Interviewer: How does a nanobody grip a surface crowded with both positive and negative charges? That is the problem at this site on a bacterial GTP pyrophosphokinase.

The target is: MLEQAITIAVNAHQGQKDKNGMPYILHPLRIMFQGKNLDEKIVGVLHDTLEDTNITAEYLRSNGFPEHIIEAIIIVSRLETETYEEFILKTKQNTLAKQIKIYDLTDNLDVKRLTFVSTTDAERMNKYLKALQVLQTD

The starting nanobody is: QVQLVESGGGLVRTGGSLRLSCAASGSNLSDYDFKWYRQAPGLQREWIATIDSLRETKYASSVEGRFTGSRENEETVYLYLNNLEPEDTAVYYCEVSRGLGDPAYWGQGTQVTVSS

In silico complex, binder last:
């Protein structure tokens, strides 16, 4: 199942680039490697597929992924109707989605991958730090 | 699914000027930053300018004072290249992005050649 998830993610993100011009798939792979069990690794590598690609929940279901995996991927994908704060609170309510979002925010705060920190980068980082505080408090 | 097209490159003599443009199409880009990079043959890609979503600008020290970036609207930025020198010869790339956890979009590049 993990190999299938990796294959889906690689194919779905093919051609996408990150801010440094590297293949975007490296970000989902870094999230996957932070995972401590198979569920976290699978959701980690697939976490951006609903948001950033043409992959659907129905496609994942047809490929045999269990509902708790698909649910976590849906939850970690922000809806256009959600404020960022509502989105973070939603992810906090699902143990798997919460952990994946913590890994994702941690990777997004890796400032050494920026050329420099702009004003908008700094605002974004403060938003991410606040989100981490929310997710990491009981 | 943002597509970027750089234009305005060409051959110019030392001391000359060019205006590069980067036109983005697709989604709403109001929260995206535009960046300019260049790459000379055999060298790593070099960041040279940022025009962020708040229209603030930053420049690499190698071009500060000679290059000026501007953002006409949410989808279009310019880079004005003045007092060009042969070491400015490179392919110039435009990039648009927002966070490290979102895909960035890159153009194909436009060639700038400065003859002595």

Designer: It has to accommodate those charges while finding nonpolar surface to rest against. Every structure and binding outcome here is computed, not measured. Numbering runs sequentially along each chain. Swaps are always in the nanobody, the partners they touch belong to the target, and each candidate is compared with the running best.

Interviewer: In CDR3, S97 rests against target K19, and P103 against target Q16, Y24 and D52. Consider S to L at position 97 with P to G at position 103. Does that raise, lower, or preserve predicted binding?

Designer: Lowers it sharply, leaving no reliable pose. Leucine may crowd K19, or glycine may loosen the loop.

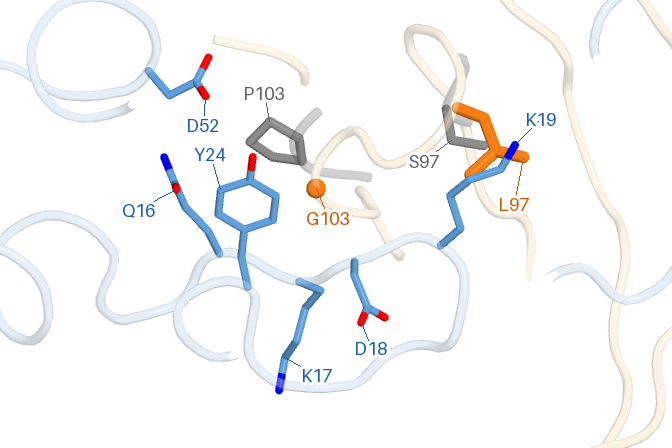
S97L and P103G overlaid on the earlier pose near target Q16, K19, Y24 and D52, with old side chains gray, new ones orange and target residues blue. The close-ups each come from a single predicted structure, whose polar contacts are dashed; the discussion ignores those that don't recur across predictions.

Interviewer: R98 hydrogen-bonds through its backbone to target K19 and R124, while D102 sits near the like-charged target E51 and D52. Is a candidate with R to P at position 98 and D to E at position 102 predicted to bind more strongly?

Designer: No, it appears weaker, and its placement is uncertain. Proline lacks a backbone hydrogen to donate, and glutamate keeps the negative charge, so either could contribute.

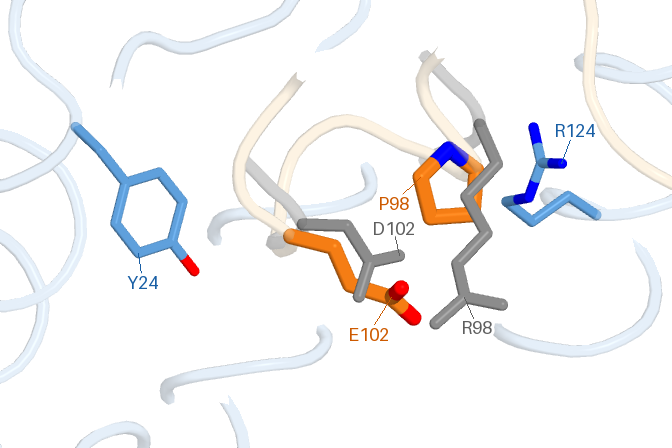
R98P and D102E with target Y24 and R124.

Interviewer: The backbone of G101 hydrogen-bonds to target Y24 and N108. Which direction does predicted binding move with G to L at position 101?

Designer: Steeply downward. No trustworthy pose emerges, but I suspect leucine is too bulky where the backbone approaches so closely.

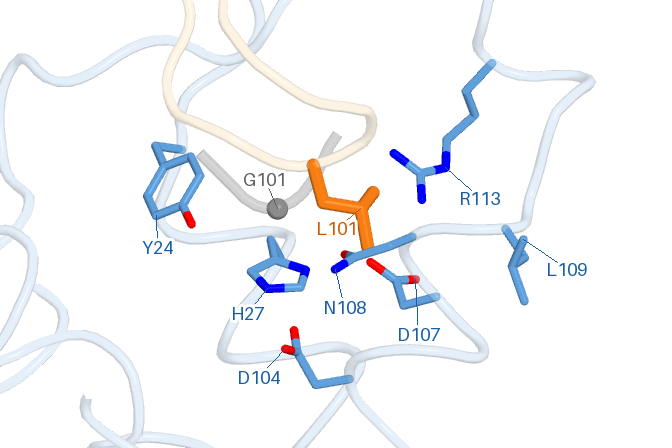
G101L overlaid on the earlier pose near target Y24, H27 and N108.

Interviewer: L100 lies against target K19, N108, R113 and L114. Consider L to I at position 100, plus P to T at position 103, the proline beside target Y24. What happens to predicted binding?

Designer: It falls, with no dependable pose. Threonine brings a hydroxyl to a packing position, though its effect can't be separated from isoleucine's.

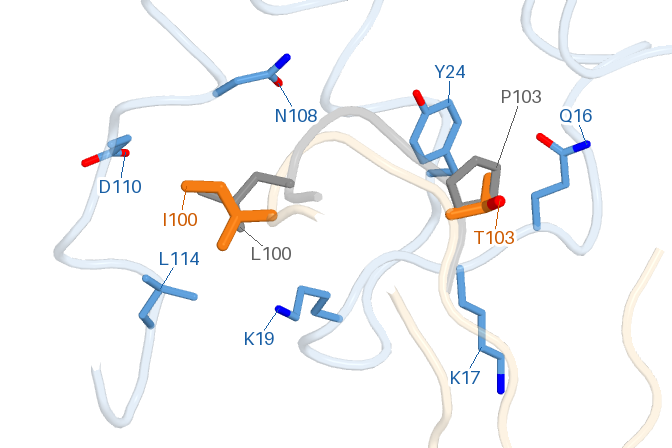
L100I and P103T with target Q16, K19, Y24 and L114.

Interviewer: In CDR1, D31 grazes target R124, while D33 salt-bridges to it and hydrogen-bonds to target T120. CDR3's G99 brushes target K19, R124 and Y128. Is binding predicted to strengthen with D to N at position 31, D to S at position 33 and G to N at position 99?

Designer: No, it appears much weaker, and the pose is unresolved. Removing acids beside R124 is a plausible cause, but the glycine changes too.

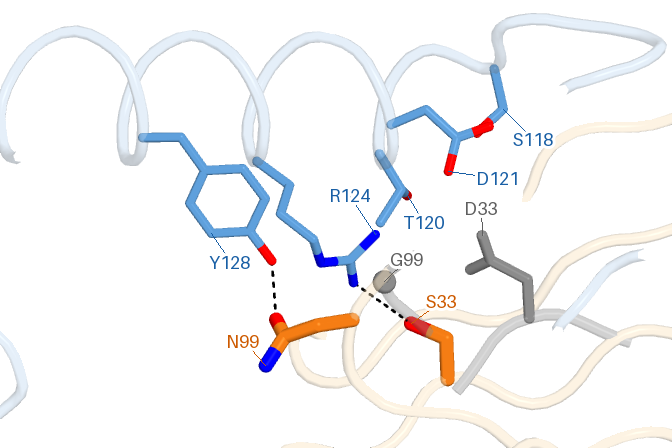
G99N and D33S with target T120, R124 and Y128.

Interviewer: CDR2's E56 hydrogen-bonds to target T119, L100 meets target R113 and L114, and G101 bonds to target Y24 and N108. Which way does predicted binding move with E to R at position 56, L to F at position 100 and G to N at position 101?

Designer: Downward. Without a credible pose, I can only suggest that enlarging neighboring CDR3 residues spoils their fit.

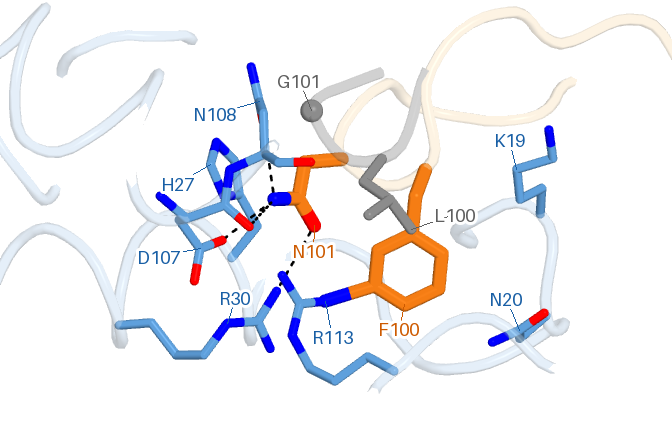
L100F and G101N with target K19, H27, N108 and R113.

Interviewer: Consider S to R at position 97 alone, replacing the serine against target K19. Does predicted binding rise, fall, or hold?

Designer: It falls a long way, and no convincing pose remains. A long, positive side chain beside a lysine probably brings both crowding and repulsion.

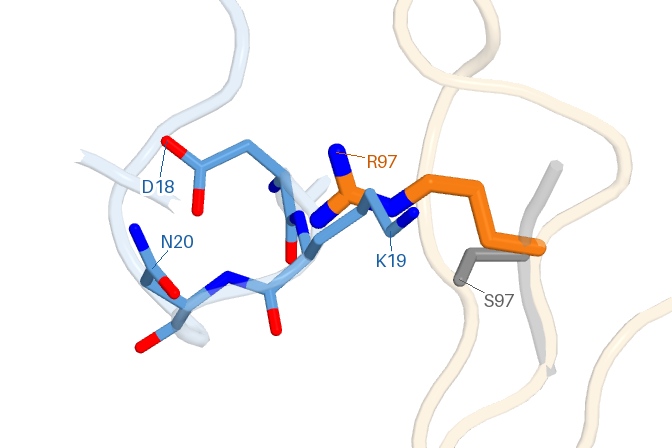
S97R overlaid on the earlier pose near target D18, K19 and N20.

Interviewer: A104 pairs backbones with target K17 and touches target D18 and K19. S97 also meets K19, and G101 meets target Y24 and N108. Do S to A at position 97, G to F at position 101 and A to H at position 104 give stronger predicted binding?

Designer: No, far weaker. The pose is uncertain, but rings may not fit where small residues let the backbone reach the target.

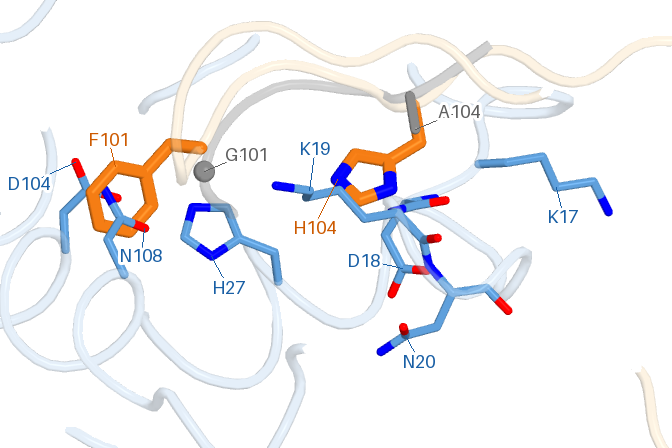
G101F and A104H overlaid on the earlier pose near target K17, K19, H27 and N108.

Interviewer: Which direction does predicted binding take with P to Y at position 103, where proline touches target Q16, Y24 and D52?

Designer: Downward, with no reliable placement. Tyrosine may simply need more room than those residues leave.

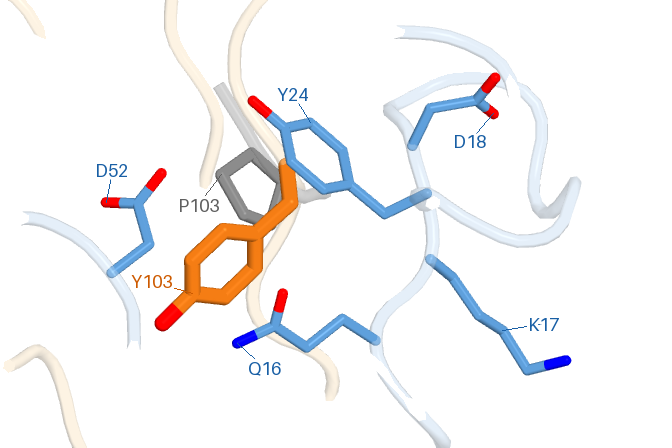
P103Y with target Q16, Y24 and D52.

Interviewer: E56 bonds to target T119, and D102 and P103 both lie near target D52. Consider E to H at position 56, D to W at position 102 and P to D at position 103. How does predicted binding respond?

Designer: It drops heavily, leaving no clear pose. Tryptophan adds considerable bulk, and the new aspartate could repel target D52.

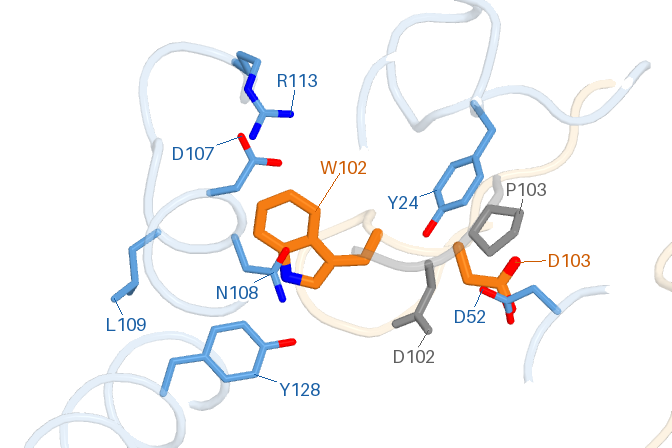
D102W and P103D overlaid on the earlier pose near target Y24, D52 and N108.

Interviewer: CDR2's L54 rests on target T120. The R98 backbone bonds to target K19 and R124, and G101's to target Y24 and N108. Is binding predicted to improve with L to M at position 54, R to F at position 98 and G to M at position 101?

Designer: No, it appears much weaker, without a dependable pose. Methionine at 101 may crowd the target, as I suspect leucine does, but the other swaps could matter.

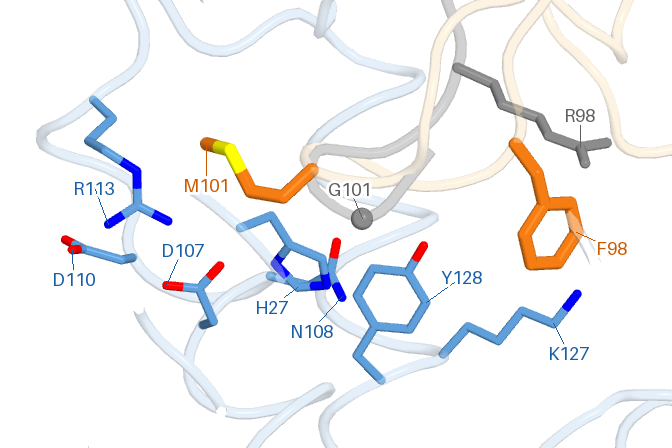
G101M and R98F with target H27, N108, K127 and Y128.

Interviewer: At those same backbone-bonding CDR3 positions, where does predicted binding go with R to W at position 98 and G to V at position 101?

Designer: Far downward, and the placement is unresolved. Both add nonpolar bulk in polar surroundings, which may disturb those bonds.

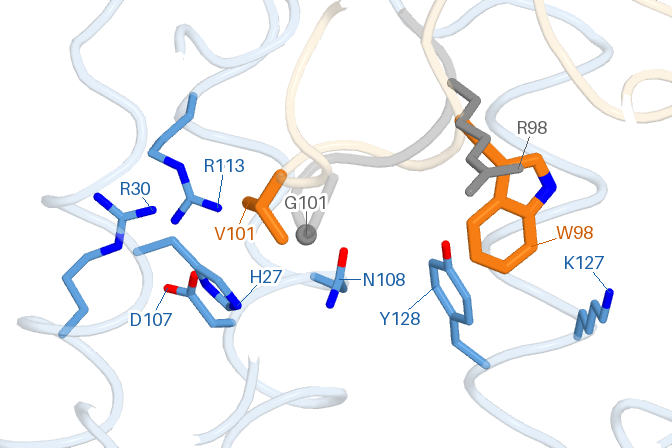
G101V and R98W with target H27, N108, K127 and Y128.

Interviewer: Consider E to K at position 56, which bonds to target T119, with P to V at position 103, which meets target Q16, Y24 and D52. Does that raise, lower, or preserve predicted binding?

Designer: Raises it, so both swaps enter the running best. K56 only grazes T119, while V103 keeps proline's partners. Nanobody D102 also loses its close approach to target E51 and D52. Valine may let the loop relax while preserving its packing, though neither swap is isolated.

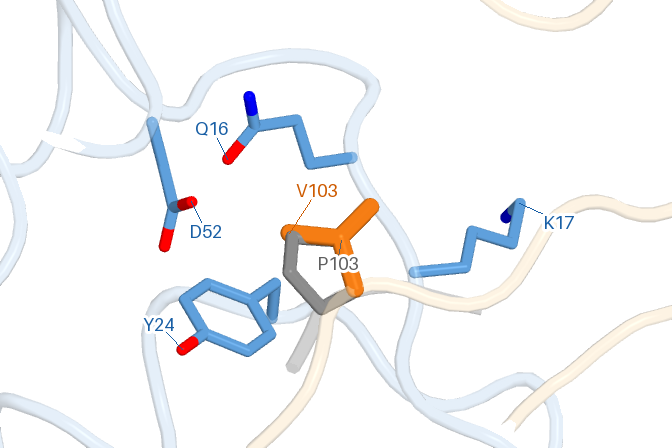
P103V with target Q16, K17, Y24 and D52.

Interviewer: On that new background, is G to T at position 101, whose backbone bonds to target Y24 and N108, predicted to bind more strongly?

Designer: No, it appears comparable, so glycine stays. Threonine keeps those bonds, touches target H27, D107 and N108, and adds a hydrogen bond to N108. Its hydroxyl may offset the cost of its size, though the changed background could also explain the tolerance.

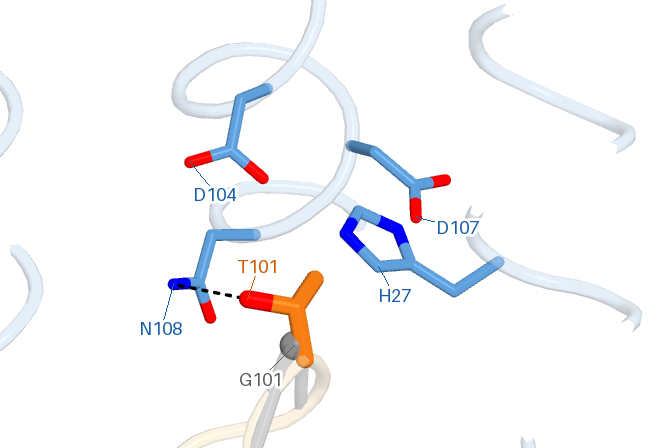
G101T with target H27, D104, D107 and N108.

Interviewer: CDR2's S53 skims target T120, S97 meets target K19, and L100 touches target K19, N108, R113 and L114. Which direction does predicted binding move with S to F at position 53, S to D at position 97 and L to I at position 100?

Designer: Upward, and all three join the running best. F53 lies against target T120, E123 and R124, D97 stays on K19, and I100 trades N108 for N20. The pose shifts, bringing nanobody Q1 onto target E51, D52 and T53, while nanobody D33 and L54 lose contacts with T120. The ring's broader packing and an acid near lysine could both help, but credit stays with the group.

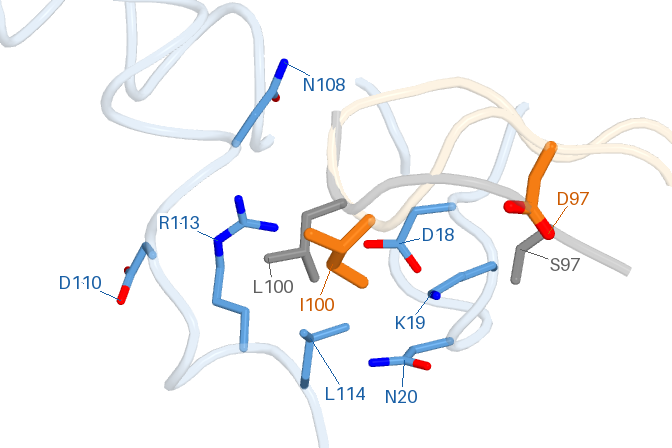
L100I and S97D with target K19, N20, R113 and L114.

Interviewer: D102 now sits near target D48 and D52. Consider D to S at position 102. What happens to predicted binding?

Designer: It rises, and serine enters the running best. S102 only brushes target K17, D18, K19 and Y24, so the gain probably comes from relieving repulsion. In CDR1, N28 also moves from target E80 to R78, and S27 settles against E80.

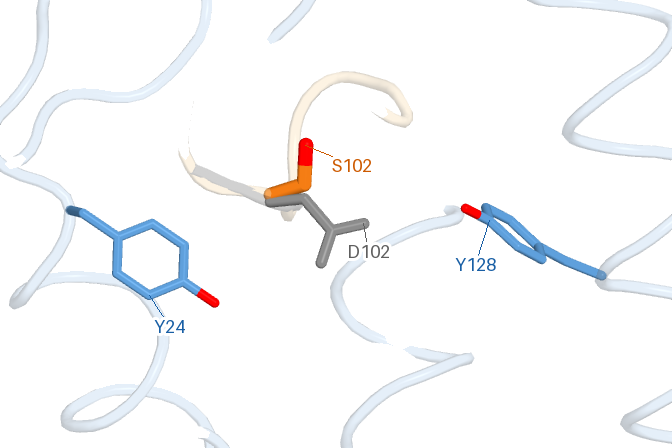
D102S with target Y24 and Y128.

Interviewer: F53 covers target T120, E123 and R124, and V103 meets target Q16, Y24 and D52. Is a candidate reverting F to S at position 53 and V to P at position 103 predicted to bind more strongly?

Designer: No, it appears weaker, so the running best stands. Proline keeps valine's partners, but serine merely grazes R124. Nanobody D31 loses a salt bridge to target K127, although R98 gains one to target D52. Losing the ring's packing is a likely cause, but proline may contribute.

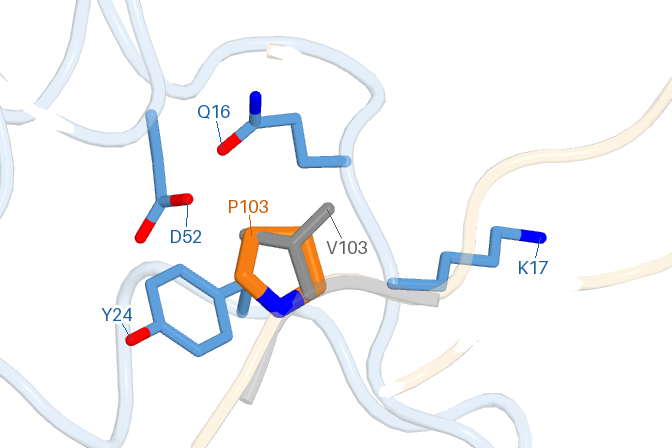
V103P with target Q16, K17, Y24 and D52.

Interviewer: Which design comes out best overall?

Designer: The one carrying F53, K56, D97, I100, S102 and V103. It has a confidently modelled interface and is predicted to bind far better than the start.

Its sequence is: QVQLVESGGGLVRTGGSLRLSCAASGSNLSDYDFKWYRQAPGLQREWIATIDFLRKTKYASSVEGRFTGSRENEETVYLYLNNLEPEDTAVYYCEVDRGIGSVAYWGQGTQVTVSS

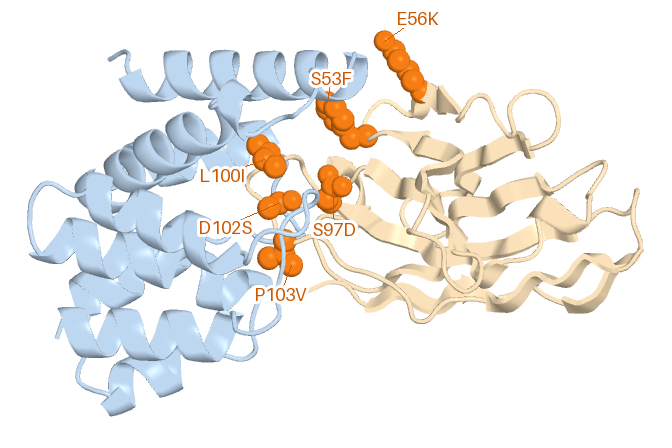
The final complex, with target pale blue, nanobody pale orange and side chains that differ from the start as orange spheres.

Interviewer: What does this target want from a binder?

Designer: The predictions favor a closely fitting CDR3. That means compact nonpolar side chains at 100, against target R113 and L114, and at 103, against target Y24. Glycine at 101 and alanine at 104 support backbone bonds, with threonine tolerated at 101. Position 102 does better with a small neutral residue near the target's acids.

They also favor complementary charges: nanobody D31 with target R78 and K127, D33 with target R124, and R98 with target E51. An aromatic at 53, over target T120, E123 and R124, and an acid at 97 belong to the favored combination, though neither is tested alone. They weigh against arginine at 97, large side chains at 101, tyrosine at 103 and a negative charge at 102.